The target is a PepSY domain-containing protein from Pseudomonas.

Target sequence: MIEVKDAVKVAKAAANDFLGQEMALNDLMLEEVELDPDNNTWAITLGFNVPNPNKLQRIGAALSGEIFSRKYKTFIIDAQTGEFRSMKIREI

Starting antibody Fv, with VH and VL each numbered sequentially: VH: EVQLQESGPGLVKPSQSLSLTCTVTGYSITSGNNLNWLRQLPGNKLEWMGYINGDGRTKYNPSLKRRISITRDTSKNQFFLQLNSVTTEDTATYYCARGGQDPITGYDYWGQGTSVTVSS VL: DIQMTQTTSSLSASLGDRVTISCRASQDIYKLLNWYQQKPDGTVKLLIYYADDLESGVPSRFSGSGSGTDYSLTISNLDQDDIATYFCQQALRRPFTFGGGTKLEIK

Backbone model:
Amino acid sequence: MIEVKDAVKVAKAAANDFLGQEMALNDLMLEEVELDPDNNTWAITLGFNVPNPNKLQRIGAALSGEIFSRKYKTFIIDAQTGEFRSMKIREI
Amino acid sequence: EVQLQESGPGLVKPSQSLSLTCTVTGYSITSGNNLNWLRQLPGNKLEWMGYINGDGRTKYNPSLKRRISITRDTSKNQFFLQLNSVTTEDTATYYCARGGQDPITGYDYWGQGTSVTVSS
Amino acid sequence: DIQMTQTTSSLSASLGDRVTISCRASQDIYKLLNWYQQKPDGTVKLLIYYADDLESGVPSRFSGSGSGTDYSLTISNLDQDDIATYFCQQALRRPFTFGGGTKLEIK
Repeated sequence: MIEVKDAVKVAKAAANDFLGQEMALNDLMLEEVELDPDNNTWAITLGFNVPNPNKLQRIGAALSGEIFSRKYKTFIIDAQTGEFRSMKIREI
Repeated sequence: EVQLQESGPGLVKPSQSLSLTCTVTGYSITSGNNLNWLRQLPGNKLEWMGYINGDGRTKYNPSLKRRISITRDTSKNQFFLQLNSVTTEDTATYYCARGGQDPITGYDYWGQGTSVTVSS
Repeated sequence: DIQMTQTTSSLSASLGDRVTISCRASQDIYKLLNWYQQKPDGTVKLLIYYADDLESGVPSRFSGSGSGTDYSLTISNLDQDDIATYFCQQALRRPFTFGGGTKLEIK
């Protein structure tokens, strides 16, 4: 099976491929990993900062230090092949 | 330079709540690292209690059930532990710690620890 | 929960020695294993993450190894400053759990 460190690299590449084309992904970091043994997949949860979408509140947020919001996405990686399978909105 | 420091009362009576503050300098608590509370019980028993992440969501050790709450004040760059309904079994040294950097988690910065005794 | 076992609770060695501290997980943890040093004053420092990666600022005489369920920390050329308790910790699944510690004393 692939090492979990390699699964994290694949997830980061996928994050840049699917999200980085439309926005700069700042502070892209691993939050958690999880093995799904039934599906033989790594679930890699990455966090990253995006600009606050409300422009009027970005001015106020800069004064308060809230010009970015932090988002999380979970990337499903095949544990045997290392193939990126899907990106999911993080479980609430 | 990242620094974490625990503060709070060193003595708490049974059935009351334990409240601790972790003050963070050199690092914004809204950044990407998870911010953790841990404790060391008698007999070298280190226990992860829970974390708060960069968007303010929490995960807790199931052994602490509904007794634990982790919150934060981003304007003061502080995060907090509350442990309700304490008993003498909650006597421990309490630590706050930053979750590890990529690629894999580890606690790369720790506070110095604060001793808490639960006693009548 | 994943149980972490350090069967050696204390260890005595001489300056300049090489020692190995063992840690066993109750299941495969896929190298998601960290090592910490706790000094006698209670301060804690990350030494090794991901089984064998050395944390920045940690002397290279510390090294980690292992895979699956069996992991070890090796300390070469023991120094007075190495008097501490060493803990392993799994990072695969919440709740994240620690071994019971191995106390190192220098003769």

Every structure and binding outcome here comes from computation, and none has been measured.

## Candidate 1: VH 105

Is VH Thr105Leu a predicted gain, loss or wash against the starting design, our first reference? A gain. In CDR-H3, Thr105 has no lasting contact with the target, whereas leucine just reaches target Glu31. The longer, nonpolar side chain may begin to fill space beside that strand, though so light a touch explains little. This candidate becomes the reference.

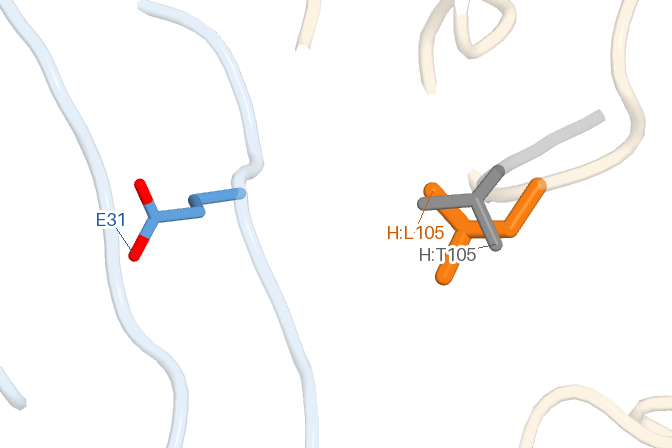
VH Thr105Leu beside target Glu31, with the old side chain gray, the new one orange and target residues blue. Only one of the repeated predictions is pictured each time, with dashes for its possible hydrogen bonds; the text follows the consensus of the predictions, so the two can differ.

## Candidate 2: VH 55

How does VH Asp55Asn stack up against the reference on predicted binding? It falls behind. Asp55, in CDR-H2, rests against target Tyr72. Asparagine keeps that contact, adds a backbone hydrogen bond to Tyr72 and also meets target Arg70. Losing a negative charge near that arginine might cost something, but the contacts themselves do not explain the drop. The reference stays.

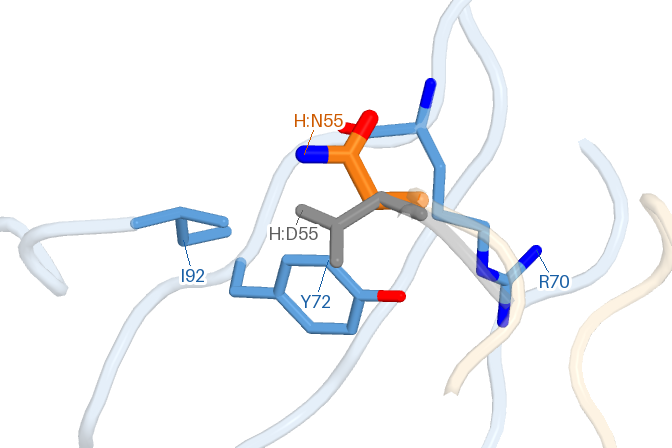
VH Asp55Asn with target Arg70, Tyr72 and Ile92.

## Candidate 3: VH 53, VH 102 and VL 32

Does VH Asn53Gly + VH Asp102Glu + VL Leu32Ala raise predicted binding? No, it lowers it by a wide margin. In the reference, VH Asn53 hydrogen-bonds to target Glu31 and lies against Tyr72. VH Asp102 forms a salt bridge with target Lys12 and contacts Leu30, while VL Leu32 meets target Val4.

The candidate cannot be placed reliably on the target, so its contacts are unknown. Trimming two side chains and lengthening a charged one may disturb too many supports at once, but no single change can be blamed. All are discarded.

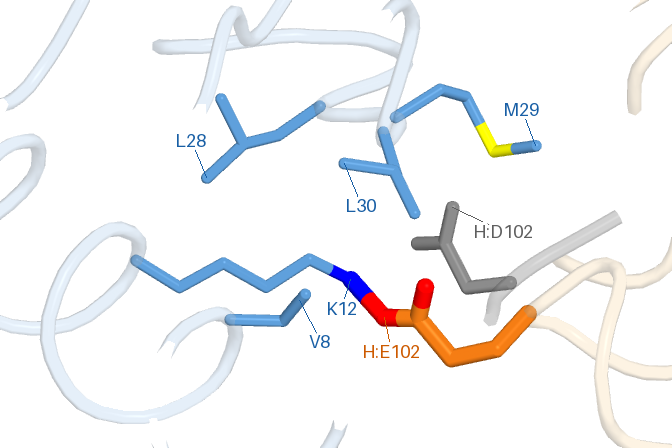
VH Asp102Glu with target Val8, Lys12, Leu28, Met29 and Leu30.

## Candidate 4: VH 57

Suppose VH Arg57Ser is introduced: is binding predicted to drop? Yes. Arg57, in CDR-H2, only grazes target Glu91, and serine instead grazes target Asn49 as the whole binder shifts. VH Asp55 gains a hydrogen bond to target Asn49, and VH Lys59 one to target Tyr72. However, VH Tyr51 loses its hold on target Glu32, and VH Asn53 comes away from Tyr72. The new arrangement seems a poor trade, and Arg57 stays.

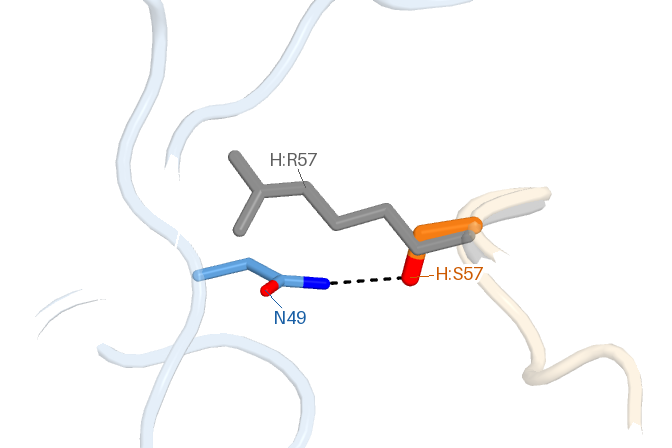
VH Arg57Ser near target Asn49, with the old binder laid onto the new pose.

## Candidate 5: VH 51, 55 and 103

Is VH Tyr51Arg + VH Asp55Asn + VH Pro103Lys neutral for predicted binding? No, it is beneficial. Tyr51, in CDR-H2, lies against target Glu31 and Glu32 and hydrogen-bonds to the latter. Arginine forms salt bridges with both. Asn55 keeps the contact with target Tyr72, and CDR-H3 Lys103 holds no contact where proline brushed target Leu30. VL Arg94 loses its close fit against Glu32.

A positive charge facing adjacent glutamates is a plausible source of the gain, especially as Asp55Asn alone fared worse. Still, neither Arg51 nor Lys103 is tested separately. All three changes enter the reference.

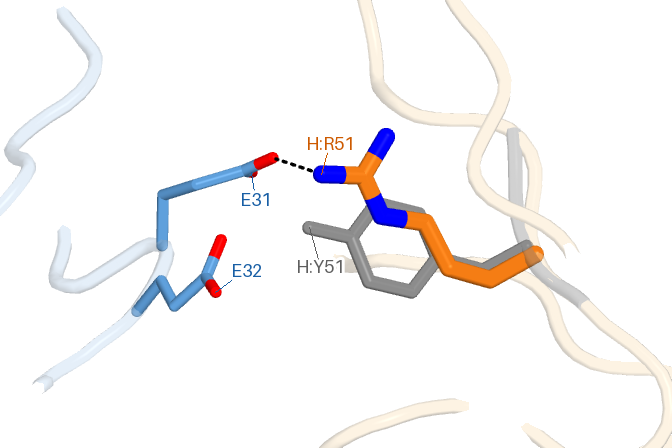
VH Tyr51Arg with target Glu31 and Glu32.

## Candidate 6: VL 30

Which is predicted to bind more strongly, VL Tyr30His or the reference? Neither; they look equivalent. Tyr30, in CDR-L1, sits against target Met1, Leu35 and Trp42. Histidine gives up Met1 but keeps the other two, so a smaller ring appears sufficient for this hydrophobic patch. With no gain, tyrosine stays.

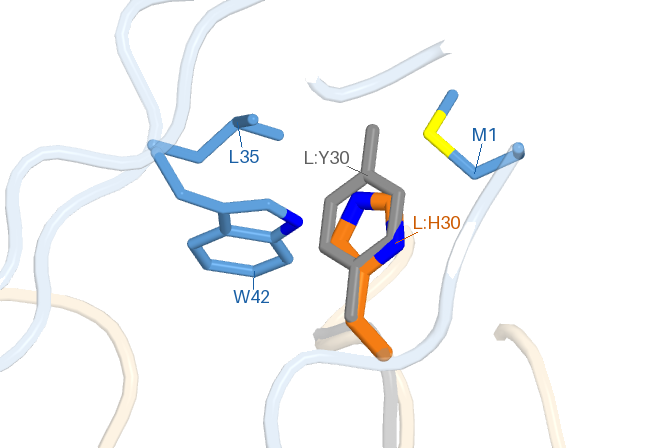
VL Tyr30His with target Met1, Leu35 and Trp42.

## Candidate 7: VL 32

Is VL Leu32Val a gain, a loss or a wash in the prediction? A wash. Leu32, in CDR-L1, fits against target Val4 on a helix and Val33 on a strand. The shorter valine only skims them. It is still nonpolar, and this much loosening seems tolerable. The reference keeps leucine.

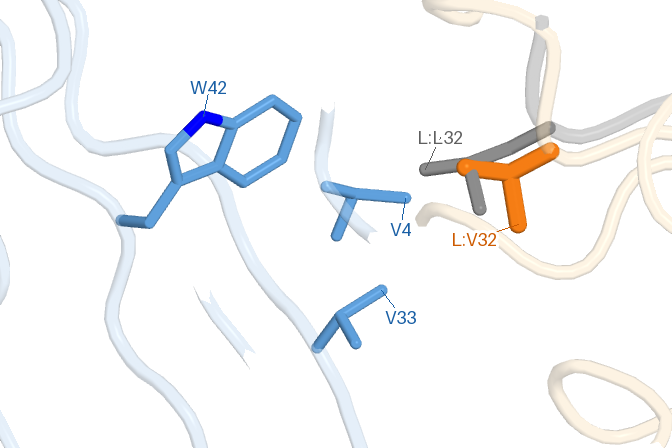
VL Leu32Val with target Val4, Val33 and Trp42.

## Candidate 8: VL 31

Where does VL Lys31Trp stand against the reference on predicted binding? Behind it. Lys31, in CDR-L1, lightly touches Glu3 in a target loop, and tryptophan makes fuller contact with that residue. A large neutral ring probably cannot replace a positive charge near a carboxylate, even with more surface in contact. Lysine is retained.

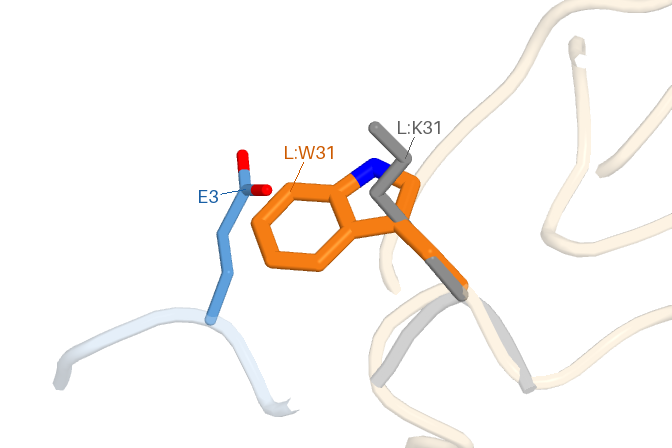
VL Lys31Trp beside target Glu3.

## Candidate 9: VH 104

Does VH Ile104Lys improve predicted binding? No, it weakens it. Ile104, in CDR-H3, brushes target Val4, Lys5 and Leu30. Lysine settles against none of them, although neighboring VH Leu105 gains contact with target Val33. A positive charge probably sits poorly among nonpolar side chains and another lysine. The change is dropped.

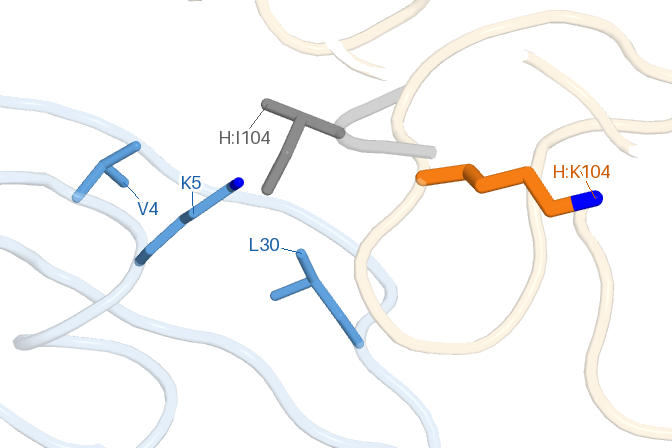
VH Ile104Lys with target Val4, Lys5 and Leu30.

## Candidate 10: VL 94

With VL Arg94Lys in place, is binding expected to fall? No, it is expected to stay level. Arginine and lysine at this CDR-L3 position both form a salt bridge with target Glu32, suggesting that the charge matters more than the group carrying it. Arginine stays.

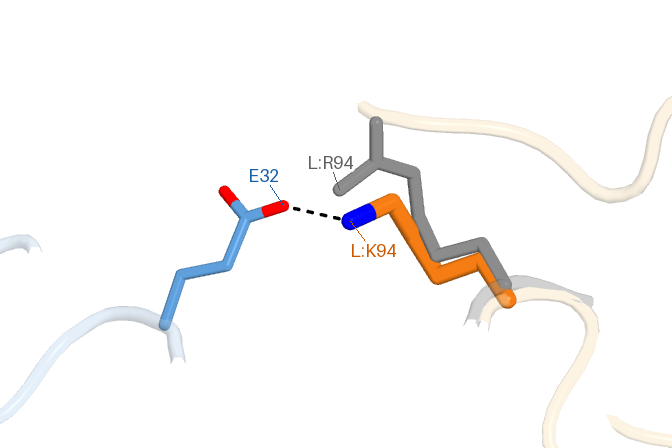
VL Arg94Lys beside target Glu32.

## Candidate 11: VH 32

Is VH Gly32Tyr a neutral change for modelled binding? No, it is detrimental. Gly32, in CDR-H1, is in only faint contact with target Met29 and Arg70. Tyrosine presses against both, and against target Asp27. Meanwhile, the hydrogen bond from VH Asn53 to target Glu31 disappears, and one from VH Asn34 appears. The ring may unsettle nearby loops, or the backbone may need glycine's flexibility. Glycine remains.

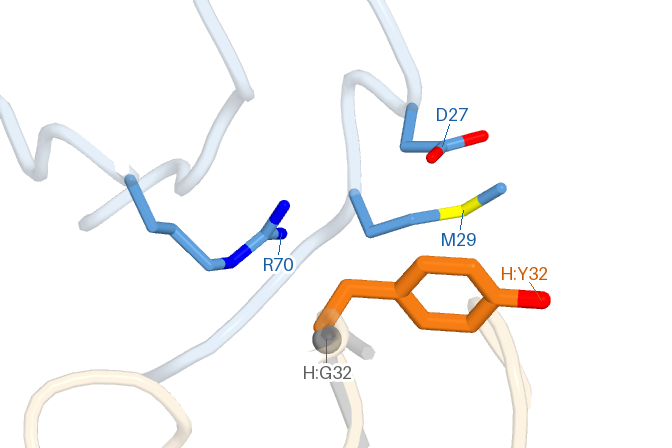
VH Gly32Tyr with target Asp27, Met29 and Arg70.

## Candidate 12: VH 31, VL 30 and VL 91

Rank VH Ser31Pro + VL Tyr30Leu + VL Ala91Phe against the reference: which has the stronger predicted binding? The reference. VH Pro31 grazes target Arg70, as serine does, and also Asn49. VL Leu30 keeps target Met1 and Trp42 but loses Leu35. In CDR-L3, Phe91 makes only the marginal contact with target Val33 that alanine makes.

Target Glu31 gains contact with VH Leu105 but loses both its salt bridge to VH Arg51 and its hydrogen bond to VH Asn53. Those losses could explain the result, though they cannot be traced to one change. None is kept.

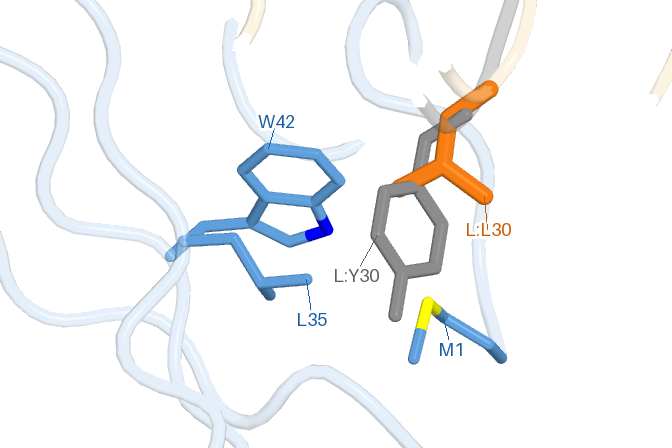
VL Tyr30Leu with target Met1, Leu35 and Trp42.

## Candidate 13: VH 101

Gain, loss or wash: what is predicted for VH Gln101Gly? A gain. Gln101, in CDR-H3, leans on target Met29, while glycine only skims Met29 and Leu30. VH Leu105 now fits against target Glu31, and VH Asn34 loses a hydrogen bond to that residue's backbone. Removing the side chain may let the loop settle better along the target strand. This candidate becomes the reference.

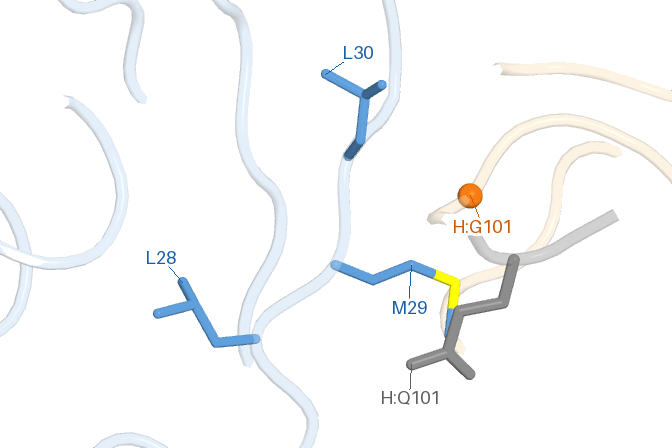
VH Gln101Gly with target Leu28, Met29 and Leu30.

## Candidate 14: VH 57, VH 105 and VL 50

How does VH Arg57Ser + VH Leu105Ile + VL Tyr50Phe compare with the reference on predicted binding? It trails. VH Ser57 lacks arginine's slight contact with target Ile92. VH Leu105 lies along target Leu30, Glu31 and Glu32, but isoleucine, branched closer to the backbone, holds none of them. In CDR-L2, Phe50 still meets target Val4 and Lys5 but lacks the hydroxyl that bonds tyrosine to the Val4 backbone.

VH Ile104 gains contact with target Leu30, while VH Asn33 loses target Met29. Any of the changes could contribute, and Arg57Ser has already fared worse alone. The reference stands.

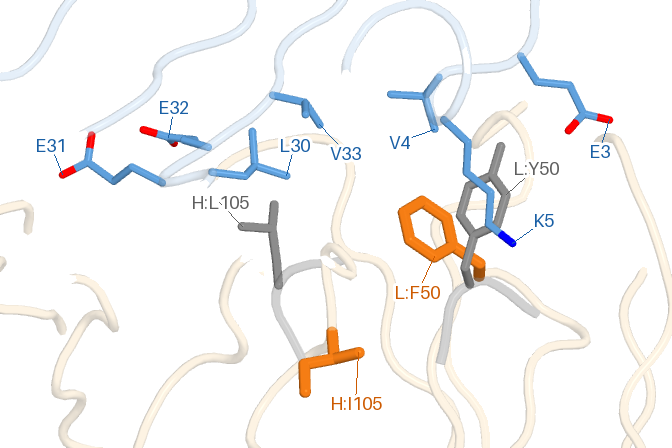
VL Tyr50Phe and VH Leu105Ile with target Glu3, Val4, Lys5, Leu30, Glu31, Glu32 and Val33.

## Candidate 15: VL 30

Does VL Tyr30Gly raise computed binding? No, it lowers it. Glycine gives up tyrosine's contacts with target Met1, Leu35 and Trp42. Farther away, VH Asn33 loses target Met29, and VH Asp102 and Leu105 lose their respective hydrogen bond and contact with target Leu30. VH Asn34 does regain its bond to the target's Glu31 backbone. Since histidine is tolerated here, a ring covering this patch seems to steady the wider interface. Tyrosine stays.

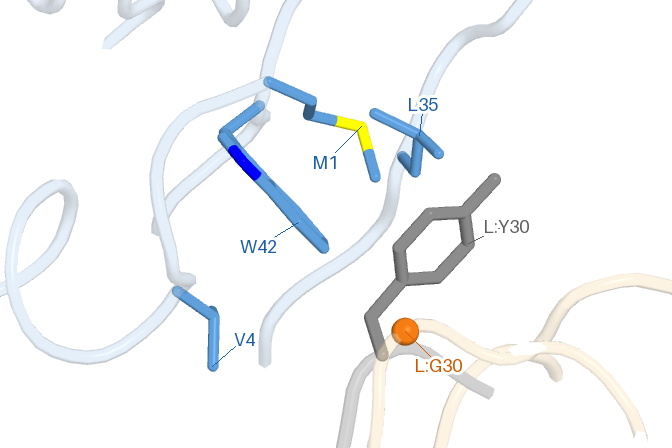
VL Tyr30Gly with target Met1, Val4, Leu35 and Trp42.

## Candidate 16: VH 31

Assuming VH Ser31Thr is introduced, is binding predicted to drop? No, it holds level. Ser31, in CDR-H1, brushes target Asp27 and Arg70. Threonine rests against target Asn49 and makes backbone hydrogen bonds with Asn49 and Arg70, but VH Leu105 loses contact with target Glu31. These effects may cancel, and serine is retained.

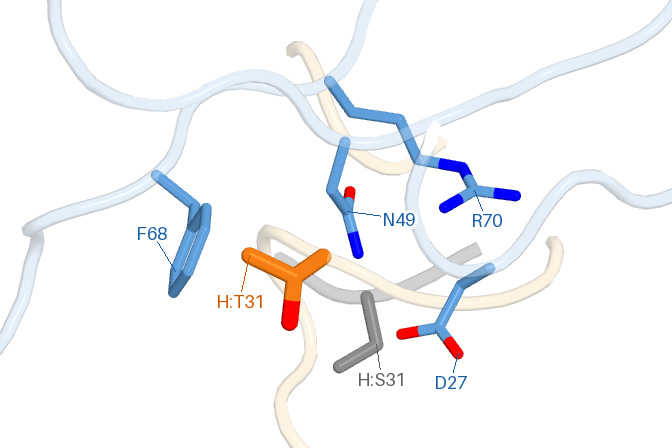
VH Ser31Thr with target Asp27, Asn49, Phe68 and Arg70.

## What the target favors

The best design is candidate 13, carrying VH Tyr51Arg + Asp55Asn + Gln101Gly + Pro103Lys + Thr105Leu with VL unchanged. It is predicted to bind far better than the start, and its interface is modelled with confidence.

Final sequence: VH: EVQLQESGPGLVKPSQSLSLTCTVTGYSITSGNNLNWLRQLPGNKLEWMGRINGNGRTKYNPSLKRRISITRDTSKNQFFLQLNSVTTEDTATYYCARGGGDKILGYDYWGQGTSVTVSS VL: DIQMTQTTSSLSASLGDRVTISCRASQDIYKLLNWYQQKPDGTVKLLIYYADDLESGVPSRFSGSGSGTDYSLTISNLDQDDIATYFCQQALRRPFTFGGGTKLEIK

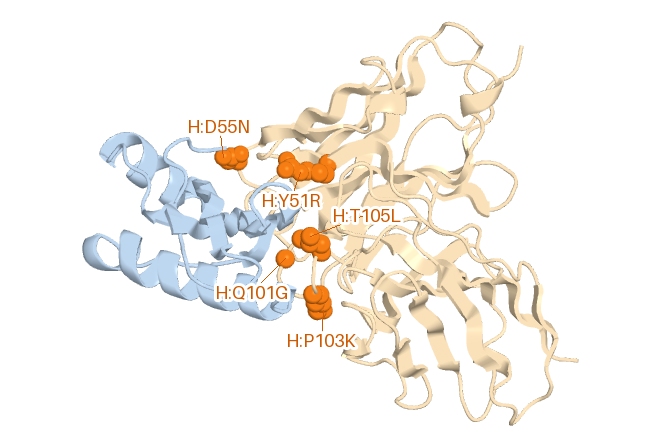
The final complex, with the target pale blue, the binder pale orange and side chains that differ from the start as orange spheres.

The predictions favor matching the target's charges. Its Glu31 and Glu32 pair with VH Arg51, and Glu32 also with arginine or lysine at VL 94. In the final model, VL Lys31 forms a salt bridge with target Glu3, VH Asp102 with target Lys12, and VL Asp53 with target Lys5.

They also favor well-fitted cover for nonpolar surfaces: tyrosine or histidine at VL 30 over target Leu35 and Trp42, leucine or valine at VL 32 near target Val4 and Val33, and VH Leu105 along the Leu30 to Glu32 strand, with glycine at VH 101. VL Leu92 adds contact with target Trp42, VL Tyr50 holds target Val4 and Lys5, and VH residues 53 to 55 engage target Tyr72, though their individual worth is less certain.

The predictions argue against bulky rings at VH 32 or VL 31, lysine at VH 104, serine at VH 57 and stripping the side chain from VL 30. Added contact alone is a poor guide here, so check what each change does to the charge pairs and to the hold on the target's Met29 to Glu32 strand.